The starting design was a 123-residue nanobody with no reliably modelled position on its target, a tetratricopeptide repeat protein from Stenotrophomonas. All structures and binding changes described here are computational predictions, not experimental observations.

Target sequence: MDIRSAKLLLESGDLDGARKQLLEIVERDPSSERAWLLLVGLGFRTNDANLSLQALRQLEKIRPRDAFVVSGLVDCLIQLERYGEAKEVIRAFSDAAVPGTPAHDTVLQEHRRALQFINDRLEAAGKSSGSP

Starting nanobody: EVQLVESGGGLVQPGGSLRLSCAASGFTPGPNTYIGWVRRAPGKGEELVARIRIIDQLTYYADSVKGRFTISADISKNTAYLQMNSLRVEDTAVYYCARRAYSYALKRSTEIWGQGTLVTVSS

In silico complex, binder last:
């Protein structure tokens, strides 16, 4: 029961088998970055944003303020229509940014489009008296 | 800024091999980032040859190249490689490295293309 076996299951299309093995791995070792990364990919592959979000939240604990993790969190939260949370993730990343690092600058630039999308959706929800 | 640095094309005889590489820089990949090759032969449209998703190395191959071409990635270098074996005259084309990022939430993709590398397979 290891990462290589789970990756082979993913490659062969046995997605249920891969999910089961990966969840067992992270249950036993919650610090396994590689297993969490595979779960992110599996969630996107199976259109299960909640699985990807769960894995990204764990990766956030392991790699705080990581640009890859932030980008994934924002994408999952927007997909789940959790716009307030997505906006907060972007804000927290911006507030903690160390200016001049290429990774941070690139992620901030990419999030300008996401922020515009989020704000448009929140504005539309307000007009229909929905919640954010 | 995002840049794709391509290398590895050239002239080769049928049955020969070439290895293409494509390094992306100035960008940190997100979860749905792919690197791959699209080729354009004279008088034909574009064909997606192969691609690999960086996060989990999930691959795709066109039927015309399966078993002959292998795509791989070095995640630490944000670089993909296309090993082309058993080359045929019909593989002659300009090969463009392409990097695609897709956001399911925004239902948008962005693509960055390399300048292209000529591969000529001829006796």
């Amino acid at each position: 029961m290891d990462i290589r076996s789970a990756k082979l299951l993913l490659e062969s299309g046995d997605l249920d088998g891969a999910r089961k093995q990966l969840l067992e791995i992270v249950e036993r070792d919650p610090s396994s970055e590689r297993a969490w990364l595979l779960l992110v990919g599996l969630g996107f592959r199976t259109n299960d944003a909640n699985l990807s979000l769960q894995a990204l939240r764990q990766l956030e604990k392991i790699r705080p303020r990581d640009a890859f993790v932030v980008s994934g969190l924002v994408d999952c939260l927007i997909q789940l229509e959790r716009y307030g949370e997505a906006k907060e993730v972007i804000r927290a990343f911006s507030d903690a940014a160390v200016p001049g690092t290429p990774a941070h600058d690139t992620v901030l630039q990419e999030h300008r489009r996401a922020l515009q999308f989020i704000n448009d959706r929140l504005e539309a929800a307000g007009k229909s008296s929905g919640s954010p | 800024e995002v840049q794709l640095v391509e290398s590895g094309g050239g002239l080769v005889q049928p049955g020969g091999s070439l290895r293409l590489s494509c390094a992306a820089s100035g960008f940190t990949p997100g979860p749905n980032t792919y690197i791959g090759w699209v080729r354009r032969a004279p008088g034909k449209g574009e064909e997606l040859v192969a691609r690999i998703r960086i996060i989990d190395q999930l691959t795709y191959y066109a039927d015309s190249v399966k078993g002959r071409f292998t795509i791989s990635a070095d995640i630490s270098k944000n670089t993909a490689y296309l090993q082309m074996n058993s080359l045929r005259v019909e593989d002659t084309a300009v090969y463009y490295c392409a990097r695609r990022a897709y956001s399911y939430a925004l239902k948008r993709s962005t693509e960055i293309w390399g300048q292209g590398t000529l591969v000529t397979v001829s006796s």

Residues are numbered sequentially along each chain, not by an antibody scheme. Every swap was made in the binder and compared with the parent, the best design up to that point.

## Trial 1

P29S+N32I+L58I+Y104R gave a predicted gain and became the parent. The nanobody now had a defined placement. In CDR1, S29 met target E110 and I32 met target F44. In CDR2, I58 lay among target K7, L10, E11 and L38. In CDR3, R104 hydrogen-bonded to the backbone of target F44, rested against N47 and Q79, and bonded through its own backbone to D75. Covering nonpolar side chains and supplying hydrogen bonds could both have helped, but no swap was tested alone.

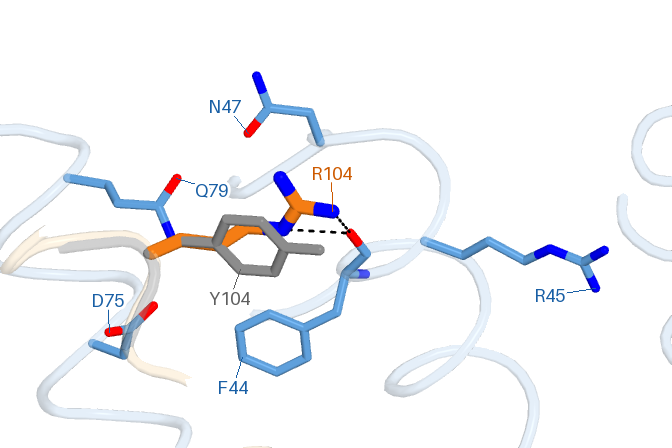
Y104R, with the old side chain in gray, the new one in orange, and target F44, N47, D75 and Q79 in blue. The close-ups each come from a single predicted structure, whose polar contacts are dashed; the description keeps to bonds found in a majority of the models.

## Trial 2

T28N+P31S ranked far lower than the parent, and the variant could not be placed reliably. In CDR1, T28 had only grazed target E110, whereas P31 had fitted against target F44, S71 and D75. Serine lacks both proline's nonpolar ring and its restraint on the backbone, making P31S the likelier cause.

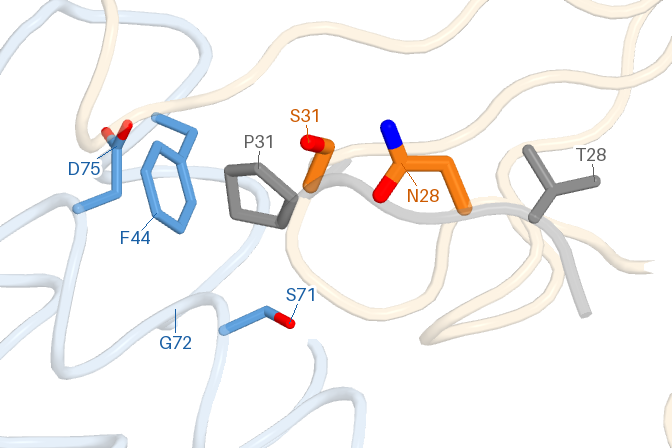
T28N+P31S overlaid on the parent's pose, near target F44, S71, G72 and D75.

## Trial 3

With F27P+I54V+D56Y+I58L, computed binding went down sharply and no dependable pose remained. Binder F27 had contacted target F68, T106 and E110, and binder I54 had also touched F68, so both swaps removed nonpolar bulk there. Tyrosine may have crowded the spot where binder D56 met target L37 and L38, while I58L changed the branching beside target L10.

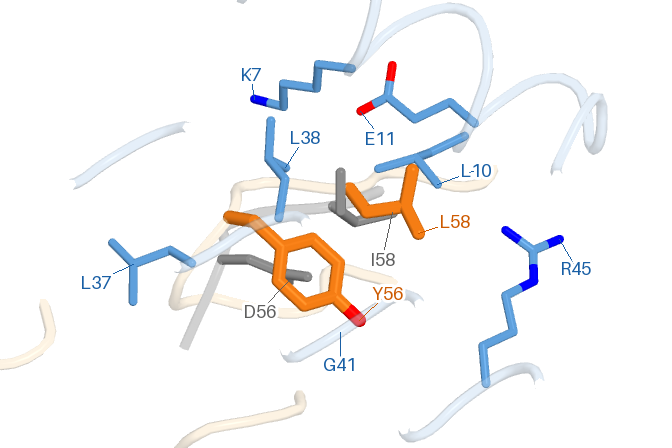
D56Y+I58L overlaid on the parent's pose, with target K7, L10, E11, L37 and L38.

## Trial 4

R53L+Q57G was predicted to bind far better, and both CDR2 swaps were carried forward. Binder R53 had brushed target G41, and L53 lightly touched G41 and R45. Binder G57 kept only slight contact with target K7, losing the backbone hydrogen bond that Q57 had made.

The firmer new contacts arose elsewhere: binder F27 gained target A103 and a backbone hydrogen bond to T106, and binder I55 reached target F44. Removing a positive charge near target R45, or giving the loop glycine's flexibility, may have let the nanobody settle more closely.

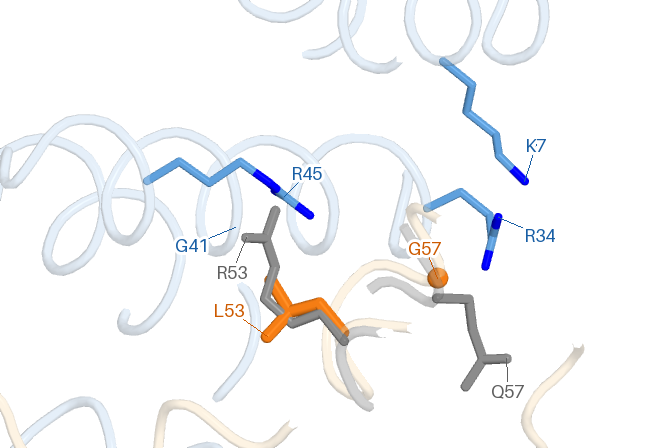
R53L+Q57G beside target K7, R34, G41 and R45.

## Trial 5

I58D+R104Q brought a large predicted loss and left the placement uncertain. Aspartate put a charge where binder I58 had covered target L10 and L38, probably a poor exchange despite the nearby target K7 and R45. Glutamine, shorter than arginine and neutral, may have been unable to reproduce binder R104's bond to the backbone of target F44.

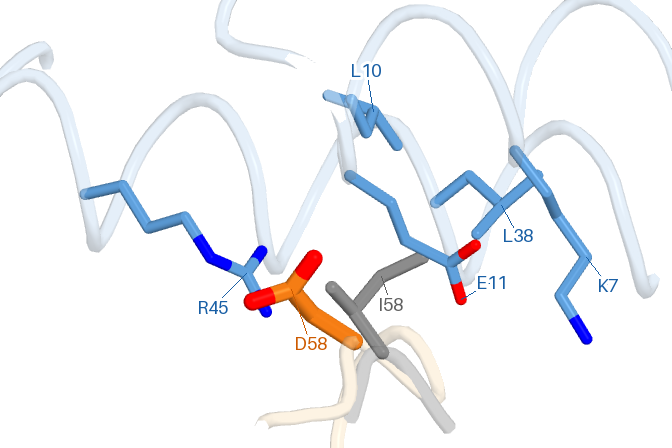
I58D overlaid on the parent's pose, among target K7, L10, E11, L38 and R45.

## Trial 6

P31L+I32V+T33P+T59P was predicted to impair binding severely. Binder L31 only skimmed target S71, G72 and D75, where proline had sat closely. Binder V32 lost target F44, and binder P59 lost threonine's hydrogen bond to target E11.

The pose shifted, bringing binder P33 against target F44 and moving binder F27 away from target F68, A103 and T106 to R113. These new contacts apparently did not compensate for the old ones.

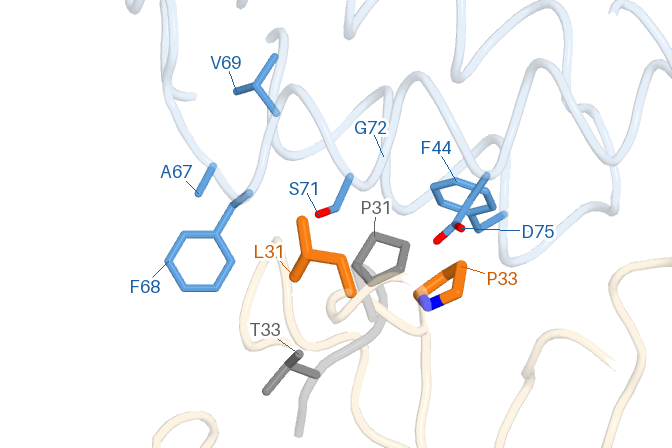
P31L+T33P with target F44, F68, S71, G72 and D75.

## Trial 7

I32N+L53N+R104I+A105G ranked much lower. Neither asparagine held a steady contact, consistent with polar groups being a poor match for the surface around target F44 and G41. Binder I104 still touched target F44 but could not hydrogen-bond through its side chain, and binder G105, lacking alanine's methyl group, lost target I78. Binder F27 also lost its hold. Both backbone bonds to target D75 survived, so these alone did not preserve predicted binding.

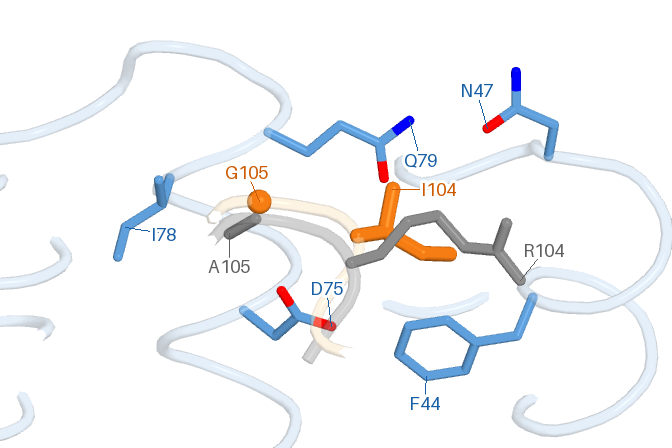
R104I+A105G near target F44, N47, D75, I78 and Q79.

## Trial 8

I54V+R99W was predicted to bind worse. Valine, one carbon smaller than isoleucine, scarcely reached target F68. Binder R99 had touched that ring lightly, and W99 made no lasting contact despite its size. Binder F27 also came away from target F68, A103 and T106, so thinner coverage of this region plausibly contributed.

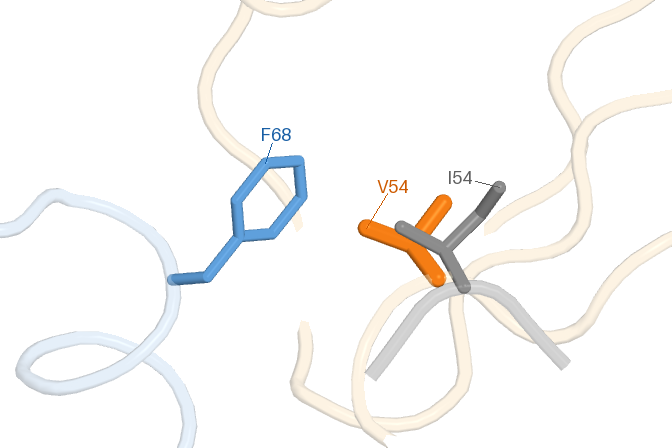
I54V next to target F68.

## Trial 9

Computed binding fell steeply with D56P+L106Y, and the model found no convincing placement. Binder D56 had lain against target L38 and G41 and formed a salt bridge with R45, which proline cannot make. In CDR3, L106 had rested on target R113, A114 and F117, where a larger tyrosine may not have fitted.

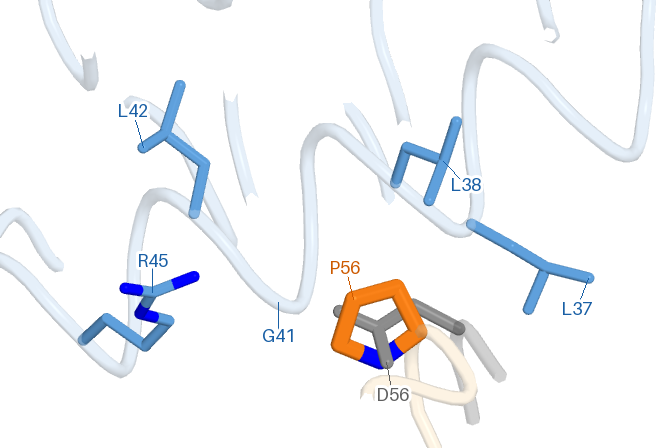
D56P with target L37, L38, G41, L42 and R45.

## Trial 10

F27V+P31L+L53Q+S103K produced a large predicted loss, with no settled pose. Valine offered less surface than the binder F27 ring had presented to target A67, F68 and A103. Binder S103 had hydrogen-bonded to target D75; lysine complements that charge but may have been too long. The loss of binder P31 and the more polar residue at 53 could also have mattered.

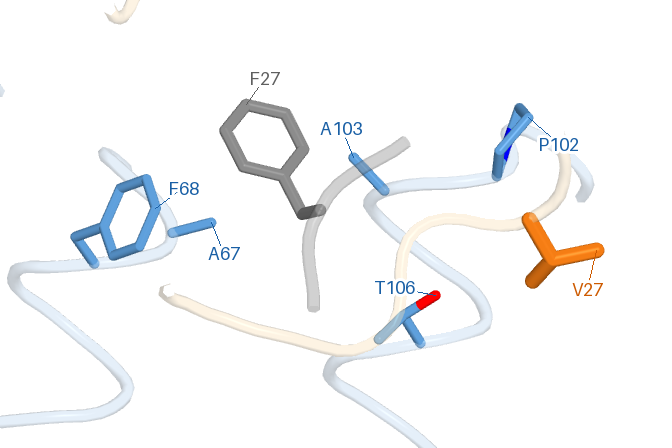
F27V overlaid on the parent's pose, near target A67, F68, P102, A103 and T106.

## Trial 11

I54L+T110L ranked higher and became the new parent. Binder L54 lay against target F68, as isoleucine had, and binder position 110 in CDR3 made no steady target contact before or after. Leucine's shape may suit the ring better, but the contacts do not explain this gain.

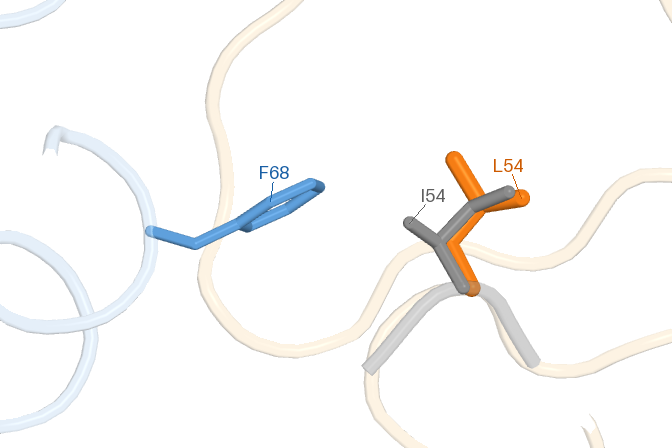
I54L next to target F68.

## Trial 12

S29R+R104L was predicted to bind much worse. Binder S29 had lightly touched target T106 and E110, whereas R29 formed a salt bridge with target D75 in a shifted pose. Binder L104 met target I78, without arginine's bonds to F44 and D75. Binder Y34 and L53 gained target F44, but binder P31 lost target F44 and S71, and binder F27 lost its backbone bond. An attractive new salt bridge can thus accompany a poorer predicted interface overall.

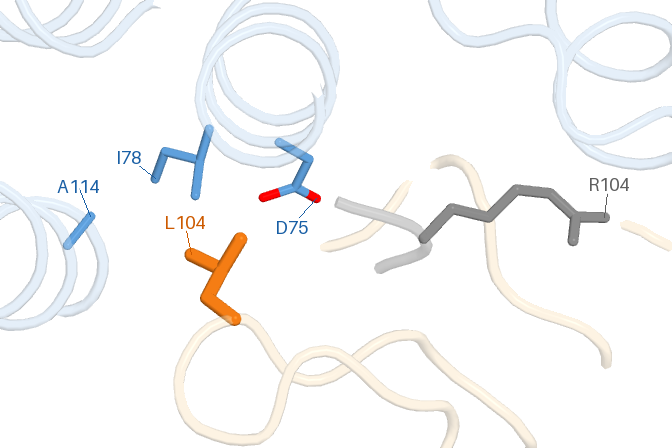
R104L with the parent overlaid on the new pose, near target D75, I78 and A114.

## Trial 13

T33P+R108E sent computed binding far down, and the pose became uncertain. Binder R108 had lain against target R113 despite their like charges, so glutamate might have seemed a natural partner. Binder T33 had only grazed target F68, but proline there could have distorted CDR1, and it had also featured in the loss in trial 6. The effect of the charge reversal itself remained unresolved.

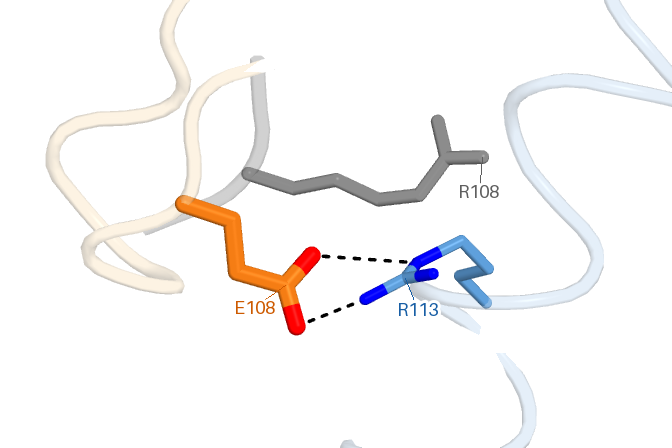
R108E beside target R113.

## Trial 14

P31S+L54I ranked far lower and had no trustworthy placement. Binder P31 had nestled against target F44, S71, G72 and D75. L54I merely restored a residue that had contacted target F68 in earlier, well-placed parents. Taken with trial 2, this suggests that losing the proline did most of the damage.

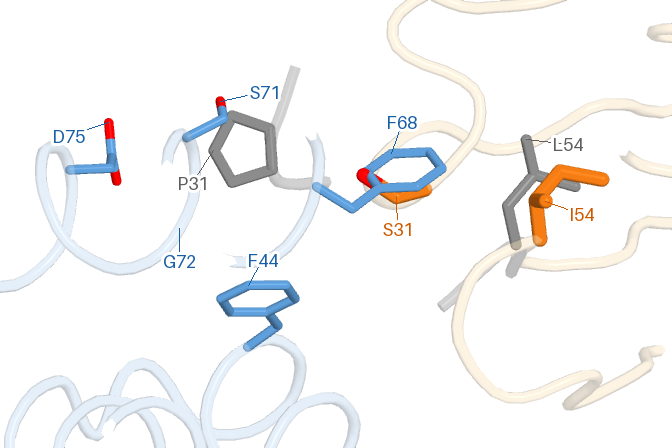
P31S+L54I overlaid on the parent's pose, with target F44, F68, S71, G72 and D75.

## Trial 15

P31N+T59K+S103H+A105R was predicted to impair binding greatly, leaving no clear pose. Besides removing the proline, it put bulky residues where binder S103 and A105 had hydrogen-bonded to target D75, probably crowding a close approach. Binder T59 had been in only marginal contact with target E11, and any attraction from lysine did not rescue the combination.

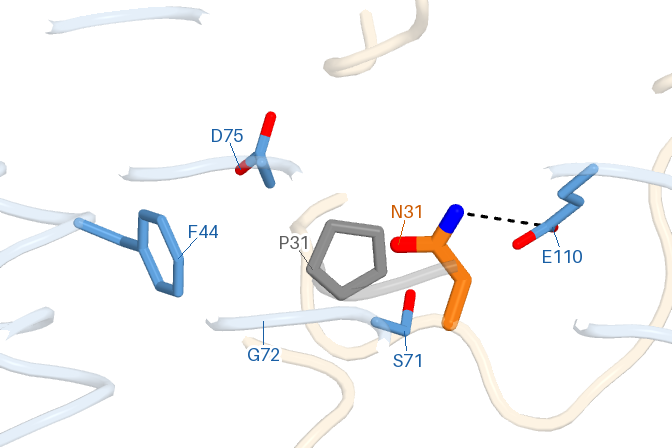
P31N near target F44, S71, G72, D75 and E110.

## Trial 16

F27S+L53I gave a large predicted loss, and the nanobody's position was no longer well defined. Binder F27 had lain against target P102, A103 and T106, a surface that serine is probably too small to cover. Binder L53 had only brushed target G41 and R45, making the missing ring the stronger suspect, although altered branching at 53 could have disturbed CDR2.

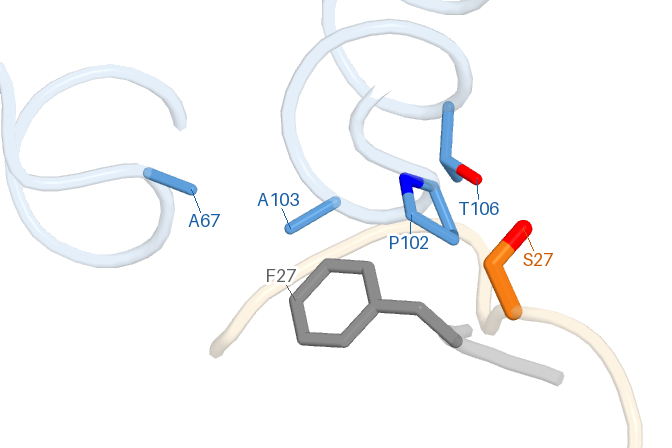
F27S overlaid on the parent's pose, with target A67, P102, A103 and T106.

## The final design and its interface

The best design came from trial 11 and carried P29S+N32I+R53L+I54L+Q57G+L58I+Y104R+T110L. It ranked far higher than the start and had a confidently predicted interface.

Final nanobody: EVQLVESGGGLVQPGGSLRLSCAASGFTSGPITYIGWVRRAPGKGEELVARILLIDGITYYADSVKGRFTISADISKNTAYLQMNSLRVEDTAVYYCARRAYSRALKRSLEIWGQGTLVTVSS

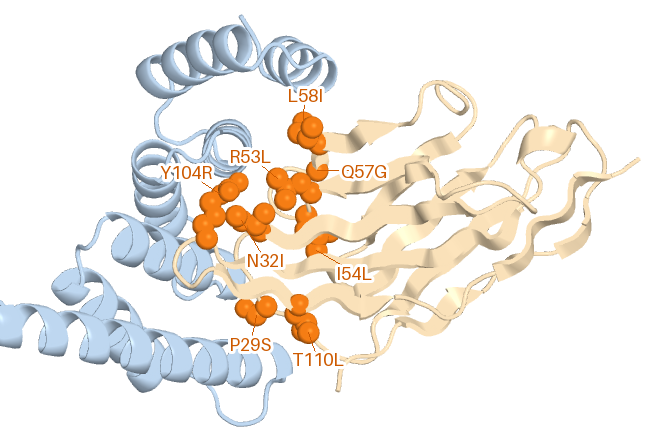
The whole final complex, with the target in pale blue, the binder in pale orange, and side chains that differ from the start as orange spheres.

Because swaps always came in groups, the preferences of single positions are inferences. The predictions favored nonpolar coverage of the target's helices. In CDR1, this meant an aromatic F27 against target P102, A103 and T106, a compact P31 against target S71 and G72, and I32 on target F44. In CDR2, it meant aliphatic side chains: L54 on target F68, I55 across target L37, V40, F44 and F68, and I58 by target L10 and L38, with binder L53 and G57 alongside.

The favored polar contacts were specific. Acidic binder D56 paired with target R45, and the long binder R104 reached the backbone of target F44. Binder S103 and the backbones of R104 and A105 hydrogen-bonded to target D75, while the neighboring binder L106 covered target R113 and F117.

The predictions argued against replacing binder P31 or R104, shrinking the nonpolar residues at 27, 32 or 54, placing a charge at 58, enlarging 103 or 105, and adding prolines to the contact loops. They favored keeping these close contacts in all three loops together.